Engineer: The target is a DUF86 domain-containing protein from Parabacteroides: MTPDDMFVLDGVCMKLIFIGESVKTIDKLSEGELFSLYPVIPWKEIMKLRDVIAHHYLKIDVDIVYSTMKEDLPLLQATLLSMKQAILS

The starting design is an antibody Fv: VH: QVQLVESGGGVVRPGRSLRLSCAASGFTFSKYDFNWVRQAPGKGLEWVAYINSDGSRIYYRDSVKGRFTISRDDSKNTLYLQMNSLRTEDTAVYYCARDKFSPLVKEGAPEYPPVWGLGTTVTVSS VL: DIVMTQSPLSLSVTPGEPASISCRSSQSLLIFFGKTSLDWYLQKPGHSPQLLIYLASNRASGVPDRFSGSGSGTEYTLKISRVEAEDVGVYYCMQDFAFPYTFGQGTKLEIK

The predicted pose of the binder on its target:
Amino acid sequence: MTPDDMFVLDGVCMKLIFIGESVKTIDKLSEGELFSLYPVIPWKEIMKLRDVIAHHYLKIDVDIVYSTMKEDLPLLQATLLSMKQAILS
Amino acid sequence: QVQLVESGGGVVRPGRSLRLSCAASGFTFSKYDFNWVRQAPGKGLEWVAYINSDGSRIYYRDSVKGRFTISRDDSKNTLYLQMNSLRTEDTAVYYCARDKFSPLVKEGAPEYPPVWGLGTTVTVSS
Amino acid sequence: DIVMTQSPLSLSVTPGEPASISCRSSQSLLIFFGKTSLDWYLQKPGHSPQLLIYLASNRASGVPDRFSGSGSGTEYTLKISRVEAEDVGVYYCMQDFAFPYTFGQGTKLEIK
Repeated sequence: MTPDDMFVLDGVCMKLIFIGESVKTIDKLSEGELFSLYPVIPWKEIMKLRDVIAHHYLKIDVDIVYSTMKEDLPLLQATLLSMKQAILS
Repeated sequence: QVQLVESGGGVVRPGRSLRLSCAASGFTFSKYDFNWVRQAPGKGLEWVAYINSDGSRIYYRDSVKGRFTISRDDSKNTLYLQMNSLRTEDTAVYYCARDKFSPLVKEGAPEYPPVWGLGTTVTVSS
Repeated sequence: DIVMTQSPLSLSVTPGEPASISCRSSQSLLIFFGKTSLDWYLQKPGHSPQLLIYLASNRASGVPDRFSGSGSGTEYTLKISRVEAEDVGVYYCMQDFAFPYTFGQGTKLEIK
């Protein structure tokens, strides 16, 4: 893993940590009600992201992280925007 | 090597309390999430409670909320289940289990799979 | 709560013959990267549950290669290519996609 690869990985992991903490905060403020409206989303795994990255950084599979950025985050982003819209209406 | 050993089971009357312990060895306790799972005599498996690595996320099955408390003491490598207001339907063998690791880690990592203890028996009867 | 439904609930097999157990979830168990939050356990008489398969298709360490798991979405299968006497017990599927974690009813495997 080159220094440039490590810089990209660190940046992606920081974004994943922020997403996990944000979802955890939403869960606490809504007392779990919002997650039940979107049952297909793996909320447990999203909230776990911070713990995994903080404790097990050297064991993270970089191909999985890259795949997450390309394939899974757009769906999560679209879902979070939908939840925000539902709250505001 | 990796081992979970439960203790604290016994026979008690309804309404009383027990505290179960789960002693861990062979791995870095503070890095993992844990569960309690129970099995009533002749019945299937039933998840009871979960606690994450820093104790900030805790979940219970509905039938035990308000009566049971999961906790951890990382300095003693020990998981606990405090069971108050016990009922006859709480009668079961109780297992502690180290939760599965994250899919962000390669599947072949030796720390990935869940690990189960041997179980401790709780009997709640008059 | 996610309901896990096993079929059959009881299975009697001649040694050396194959066996197949189905598990159906009431919703998708798909998590990141095409991974699936579905485990299979064997509980031998008098013992604690023993992990056989995790993430739907991965054999746990020490599990013979006659055991295999497959499936995605809401349908999952555990197969034993050649049943041996030591395979007797109750098989459970389990989801850890969401709390509460839930198990199938169990499938009791016996030798004919």

How does it sit?

Analyst: The heavy chain (HC) meets a helical stretch including target K48, D51 and H56, and reaches the loop around target D61. The light chain (LC) covers the target's P39 to P42 loop and nearby K44. Numbering is sequential along each chain. Every structure and binding outcome here is a computer prediction, not a measurement.

Engineer: Call the best design so far the template. Is binding impaired by HC L104M with LC F32K?

Analyst: No, predicted binding is preserved, and the template stays. In CDR-H3, methionine keeps leucine's contacts with target L49 and D61 and adds I64. In CDR-L1, lysine gives up the ring's packing against target P42, E45 and I46 but forms salt bridges with E71 and D72, which may compensate.

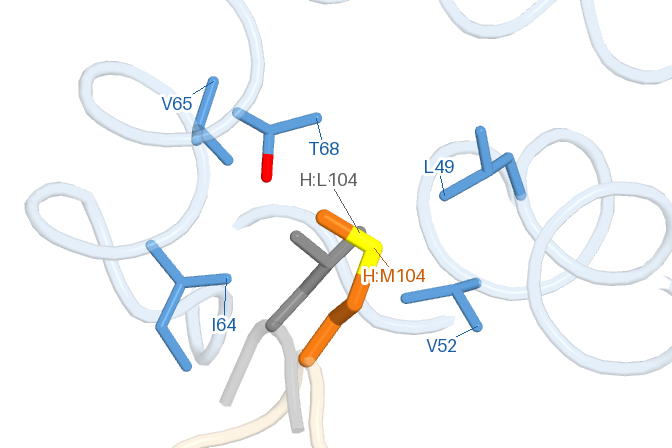
HC L104M, old side chain gray and new orange, with target L49, V52, I64, V65 and T68 in blue. In every panel, a dashed line is a polar contact in that particular model; a bond that most other predictions lack is treated as absent in the text.

Engineer: Describe the change in predicted affinity resulting from HC K106R with LC F97Y.

Analyst: Predicted affinity holds steady, so neither is kept. The CDR-H3 arginine adds a salt bridge to target D61, which lysine already touches. The CDR-L3 tyrosine trades packing against target V40 and I41 for hydrogen bonds to the P39 and V40 backbone.

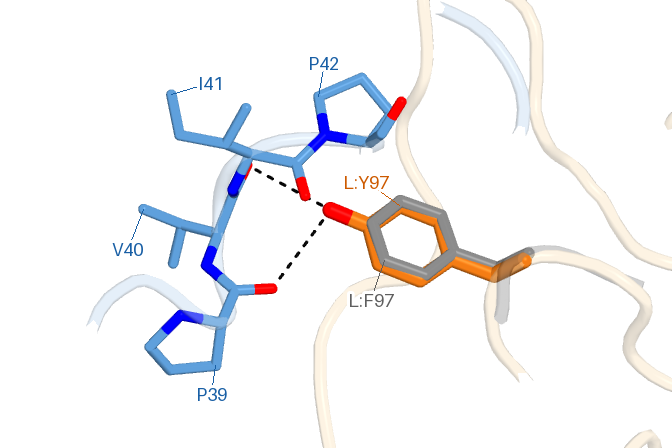
LC F97Y beside target P39, V40, I41 and P42.

Engineer: Is the design with LC F32H and F97V going to bind worse?

Analyst: Yes, it's predicted to be far worse. In the template, these phenylalanines flank target P42, with LC F32 also against I46 and LC F97 against V40 and I41. No reliable pose emerges for the variant, so lost hydrophobic coverage is only a plausible cause.

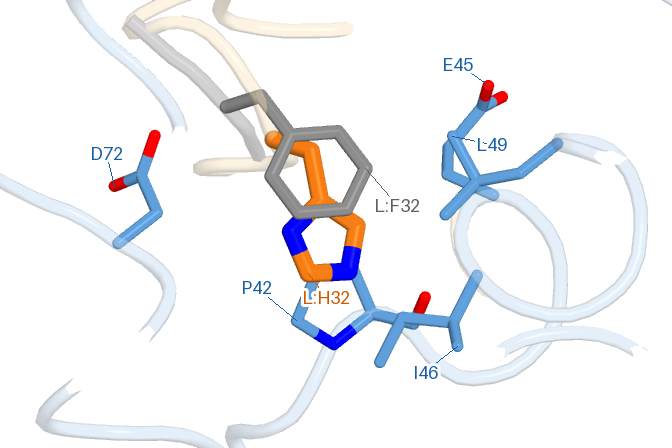
LC F32H, laid onto the template's pose, near target P42, E45 and I46.

Engineer: Is the design with HC K100R and LC F33G predicted to bind more strongly?

Analyst: Yes, it appears to, and it becomes the template. The CDR-H3 arginine keeps the backbone hydrogen bond to target K48 and gains a salt bridge with E45, despite lying near positive K44. Glycine removes the CDR-L1 ring from target I64, S67 and T68, leaving only glancing contact. The salt bridge may help, but either mutation could be responsible.

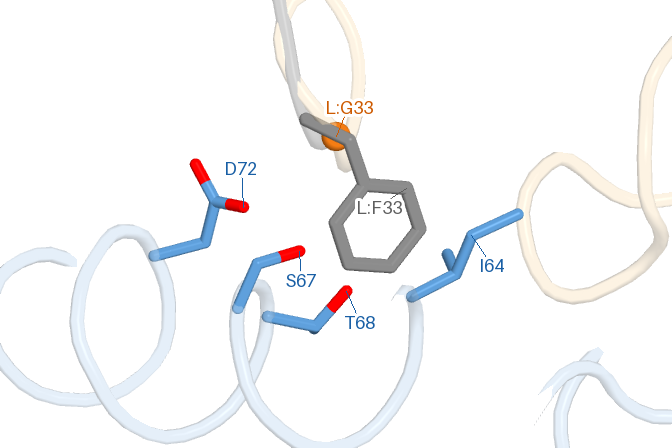
LC F33G beside target I64, S67, T68 and D72.

Engineer: Is the design with LC F32N and D96T worse at binding than the template?

Analyst: Yes, much worse in the prediction. Small, polar asparagine replaces the ring lying against target P42, E45 and I46, while threonine replaces a CDR-L3 residue whose backbone bonds to target K44. The new contacts can't be placed with confidence, and the two effects can't be separated.

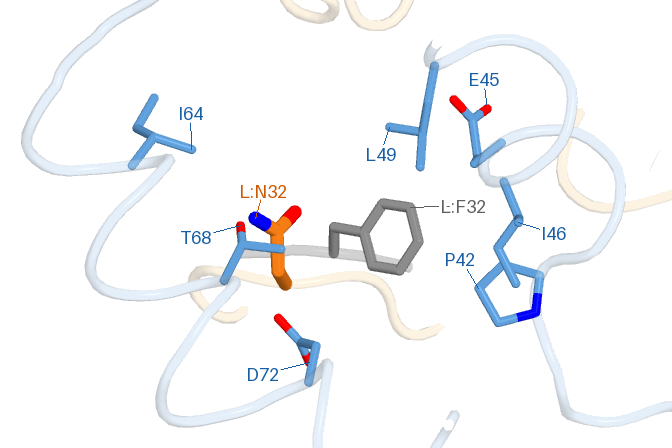
LC F32N, laid onto the template's pose, near target P42, E45, I46 and T68.

Engineer: Describe the predicted binding consequence of HC Y32H with LC L30F.

Analyst: None. The CDR-H1 histidine loses tyrosine's packing against target H56, while LC position 30 only grazes target V40 and P42 with either side chain. Both positions seem peripheral, and the template stands.

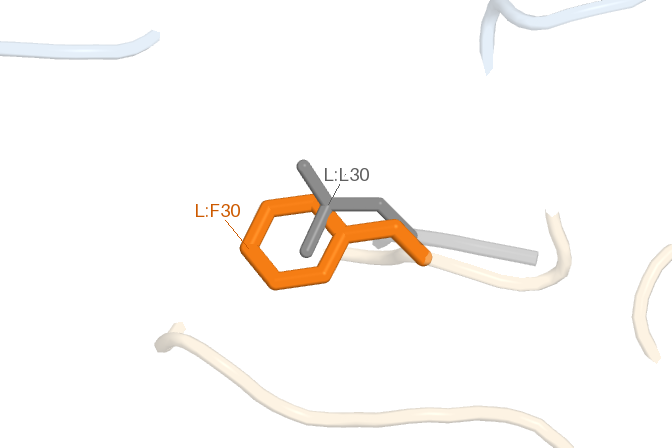
LC L30F, with no target residue close enough to be drawn.

Engineer: Is binding impaired by HC D33F with D54E?

Analyst: Yes, predicted binding is severely impaired. In the template, these CDR-H1 and CDR-H2 aspartates pair with target K48 and R50 respectively. Glutamate keeps the charge, whereas phenylalanine removes it and adds bulk. That makes HC D33F the likelier cause, though there is no dependable pose to check.

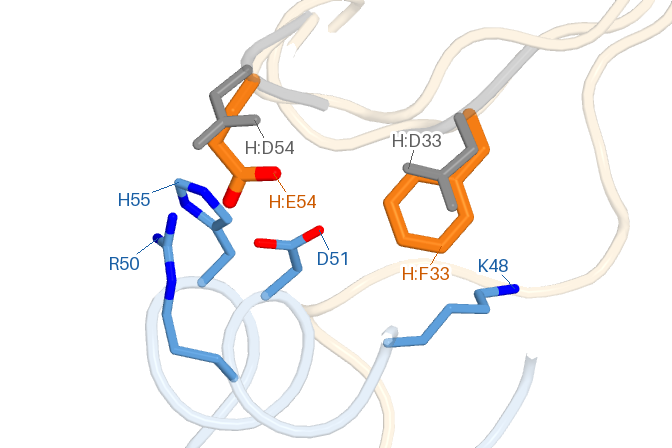
HC D33F and D54E, laid onto the template's pose, near target K48, R50, D51 and H55.

Engineer: Describe the change in predicted affinity from HC S53T with V105L.

Analyst: Predicted affinity holds steady, and neither carries forward. In CDR-H2, threonine bonds to target D51, which serine only brushes, but HC N52 loses its own bond there. In CDR-H3, leucine extends valine's packing from target K59 to I60. Gains and losses may cancel.

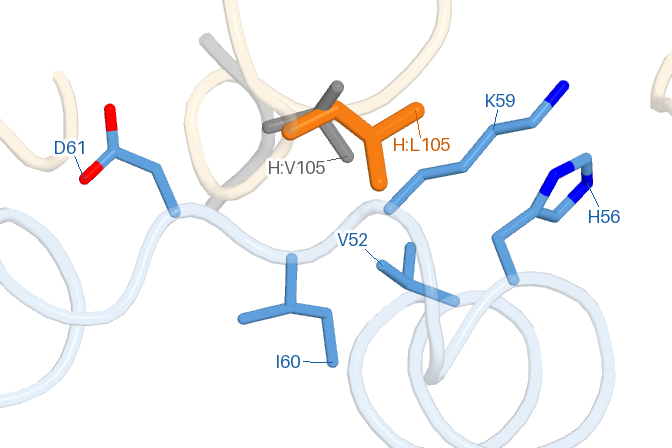
HC V105L beside target H56, K59, I60 and D61.

Engineer: Is the design with HC R57Q and F101H going to bind worse?

Analyst: No, it's expected to bind better, and it becomes the template. The CDR-H2 glutamine stays against target K24 but leaves M47, and removing a positive charge beside that lysine may help. The CDR-H3 histidine retains packing against target H56 and adds a hydrogen bond to it. HC S53 also gains a bond to target D51.

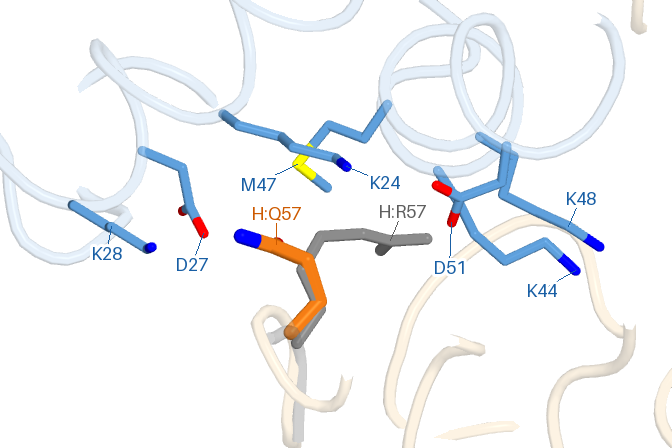
HC R57Q near target K24, D27, M47 and D51.

Engineer: Is the design with HC N52R and Q57R predicted to bind more strongly?

Analyst: No, it appears to bind more weakly. HC R52 turns a hydrogen bond with target D51 into a salt bridge, and HC R57 leaves target K24 to pair with D27. However, HC R52 sits near positive target K24, HC D54 switches from target R50 to K24, and HC K31 loses target H56. Extra arginines in CDR-H2 may disturb more than they add.

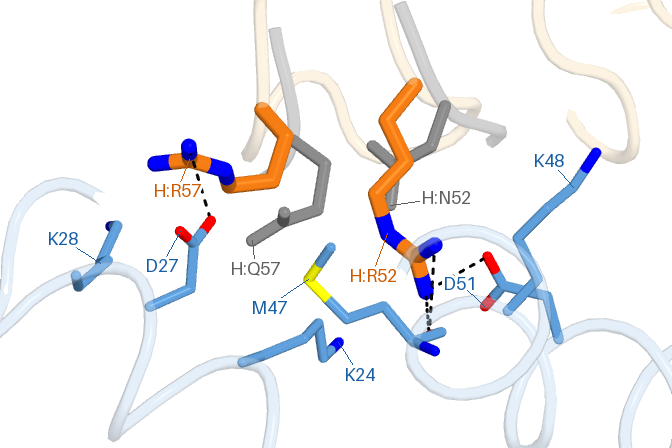
HC N52R and Q57R near target K24, D27, M47 and D51.

Engineer: Is the design with HC D99E and H101L worse at binding than the template?

Analyst: No, it's predicted to be better, so both CDR-H3 mutations carry forward. Glutamate keeps aspartate's salt bridges with target K44 and K48. Leucine rests against target H56 without histidine's hydrogen bond, suggesting that bond is dispensable. HC Y50 gains packing against target K48. The longer acid may reach the lysines more comfortably, but its effect isn't isolated.

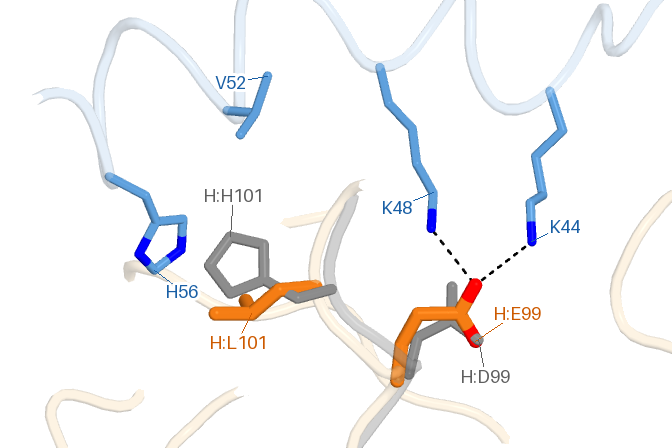
HC D99E and H101L beside target K44, K48, V52 and H56.

Engineer: What is the predicted binding consequence of LC Q27L with L30I?

Analyst: None. In CDR-L1, leucine keeps glutamine's packing against target P39 but cannot bond to its backbone. Isoleucine, like the leucine it replaces, hardly reaches target V40 and P42. The template is unchanged.

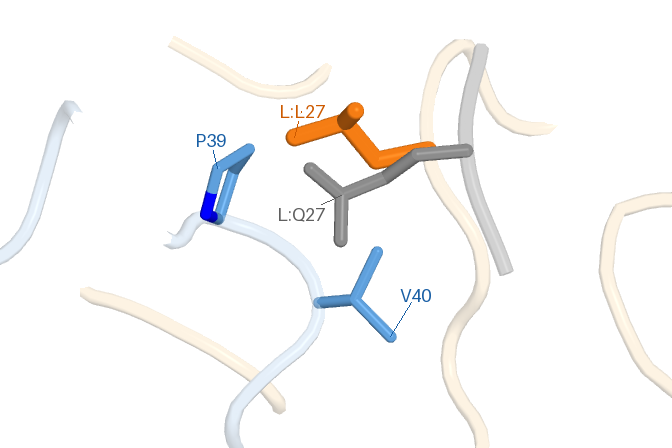
LC Q27L beside target P39 and V40.

Engineer: Is binding impaired by HC K31L with LC F97Y?

Analyst: No, modelled binding is preserved, though neither is kept. The CDR-H1 leucine still lies against target H55 and bonds to H56 through its backbone, which needs no lysine. Tyrosine again exchanges some packing for hydrogen bonds to the target loop's backbone while staying against P42.

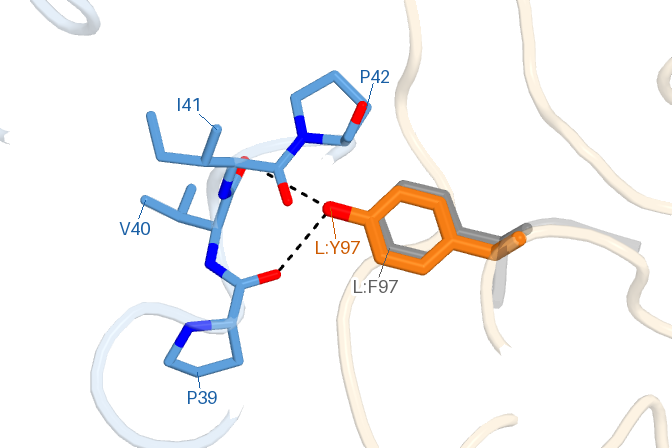
LC F97Y beside target P39, V40, I41 and P42.

Engineer: Is the design with HC S53T and V105W going to bind worse?

Analyst: Yes, far worse by prediction. Threonine keeps serine's bond to target D51 but loses H55. Tryptophan touches target H56 as well as K59, yet neighboring HC P103 loses target E45 and HC K106 loses its backbone bond to target K59. Since HC S53T with V105L is tolerated on an earlier template, the bulky ring may be displacing CDR-H3.

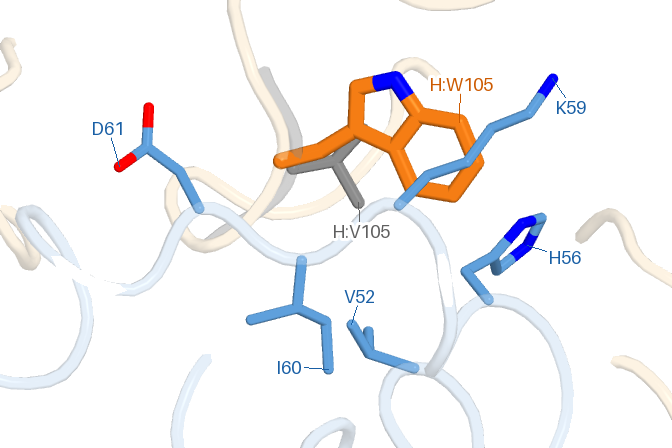
HC V105W beside target H56, K59, I60 and D61.

Engineer: Is the design with HC D33R and P103L predicted to bind more strongly?

Analyst: No, it appears to bind far more weakly. Arginine reverses the charge facing target K48, and leucine replaces a proline that rests against target E45 and may stiffen CDR-H3. Without a trustworthy pose, both explanations remain inferences.

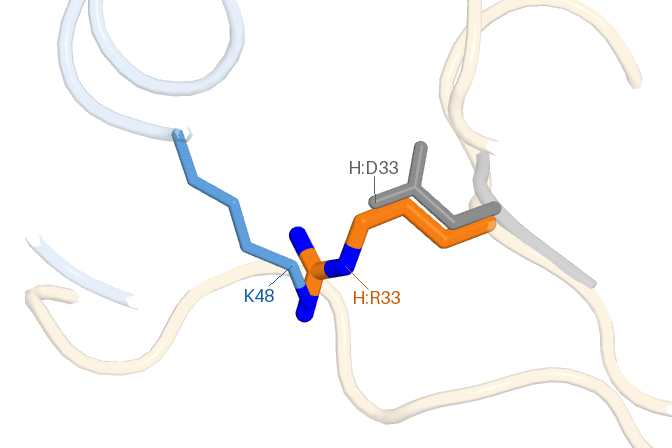
HC D33R, laid onto the template's pose, near target K48.

Engineer: Which design ranks best overall?

Analyst: The one carrying HC R57Q, D99E, K100R and F101L with LC F33G, predicted to bind far better than the start: VH: QVQLVESGGGVVRPGRSLRLSCAASGFTFSKYDFNWVRQAPGKGLEWVAYINSDGSQIYYRDSVKGRFTISRDDSKNTLYLQMNSLRTEDTAVYYCARERLSPLVKEGAPEYPPVWGLGTTVTVSS VL: DIVMTQSPLSLSVTPGEPASISCRSSQSLLIFGGKTSLDWYLQKPGHSPQLLIYLASNRASGVPDRFSGSGSGTEYTLKISRVEAEDVGVYYCMQDFAFPYTFGQGTKLEIK

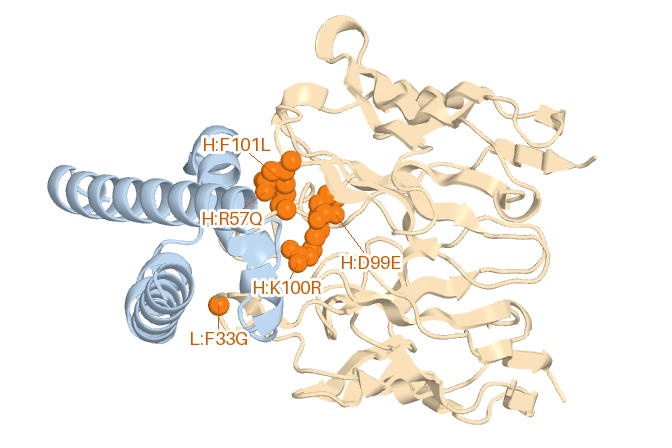
The final complex, target pale blue and binder pale orange, with side chains that differ from the start as orange spheres.

Engineer: What does this target want from a binder?

Analyst: The predictions favor acids at HC 33 and 99 for target K48, with HC E99 also reaching target K44 and HC R100 pairing with target E45. They favor neutral glutamine at HC 57 beside target K24, leucine at HC 101 against target H56, and a CDR-H3 backbone free to bond with target K59 and D61. Around target P42, aromatic rings suit LC 32 and 97, although lysine at LC 32 can find target acids instead, and LC 33 needs no ring.

Because the mutations come in pairs, individual blame is tentative. Still, the predictions argue against replacing HC D33 with a bulky or positive residue, placing arginines at both HC 52 and 57, putting tryptophan at HC 105, or shrinking the side chains at LC 32 and 97.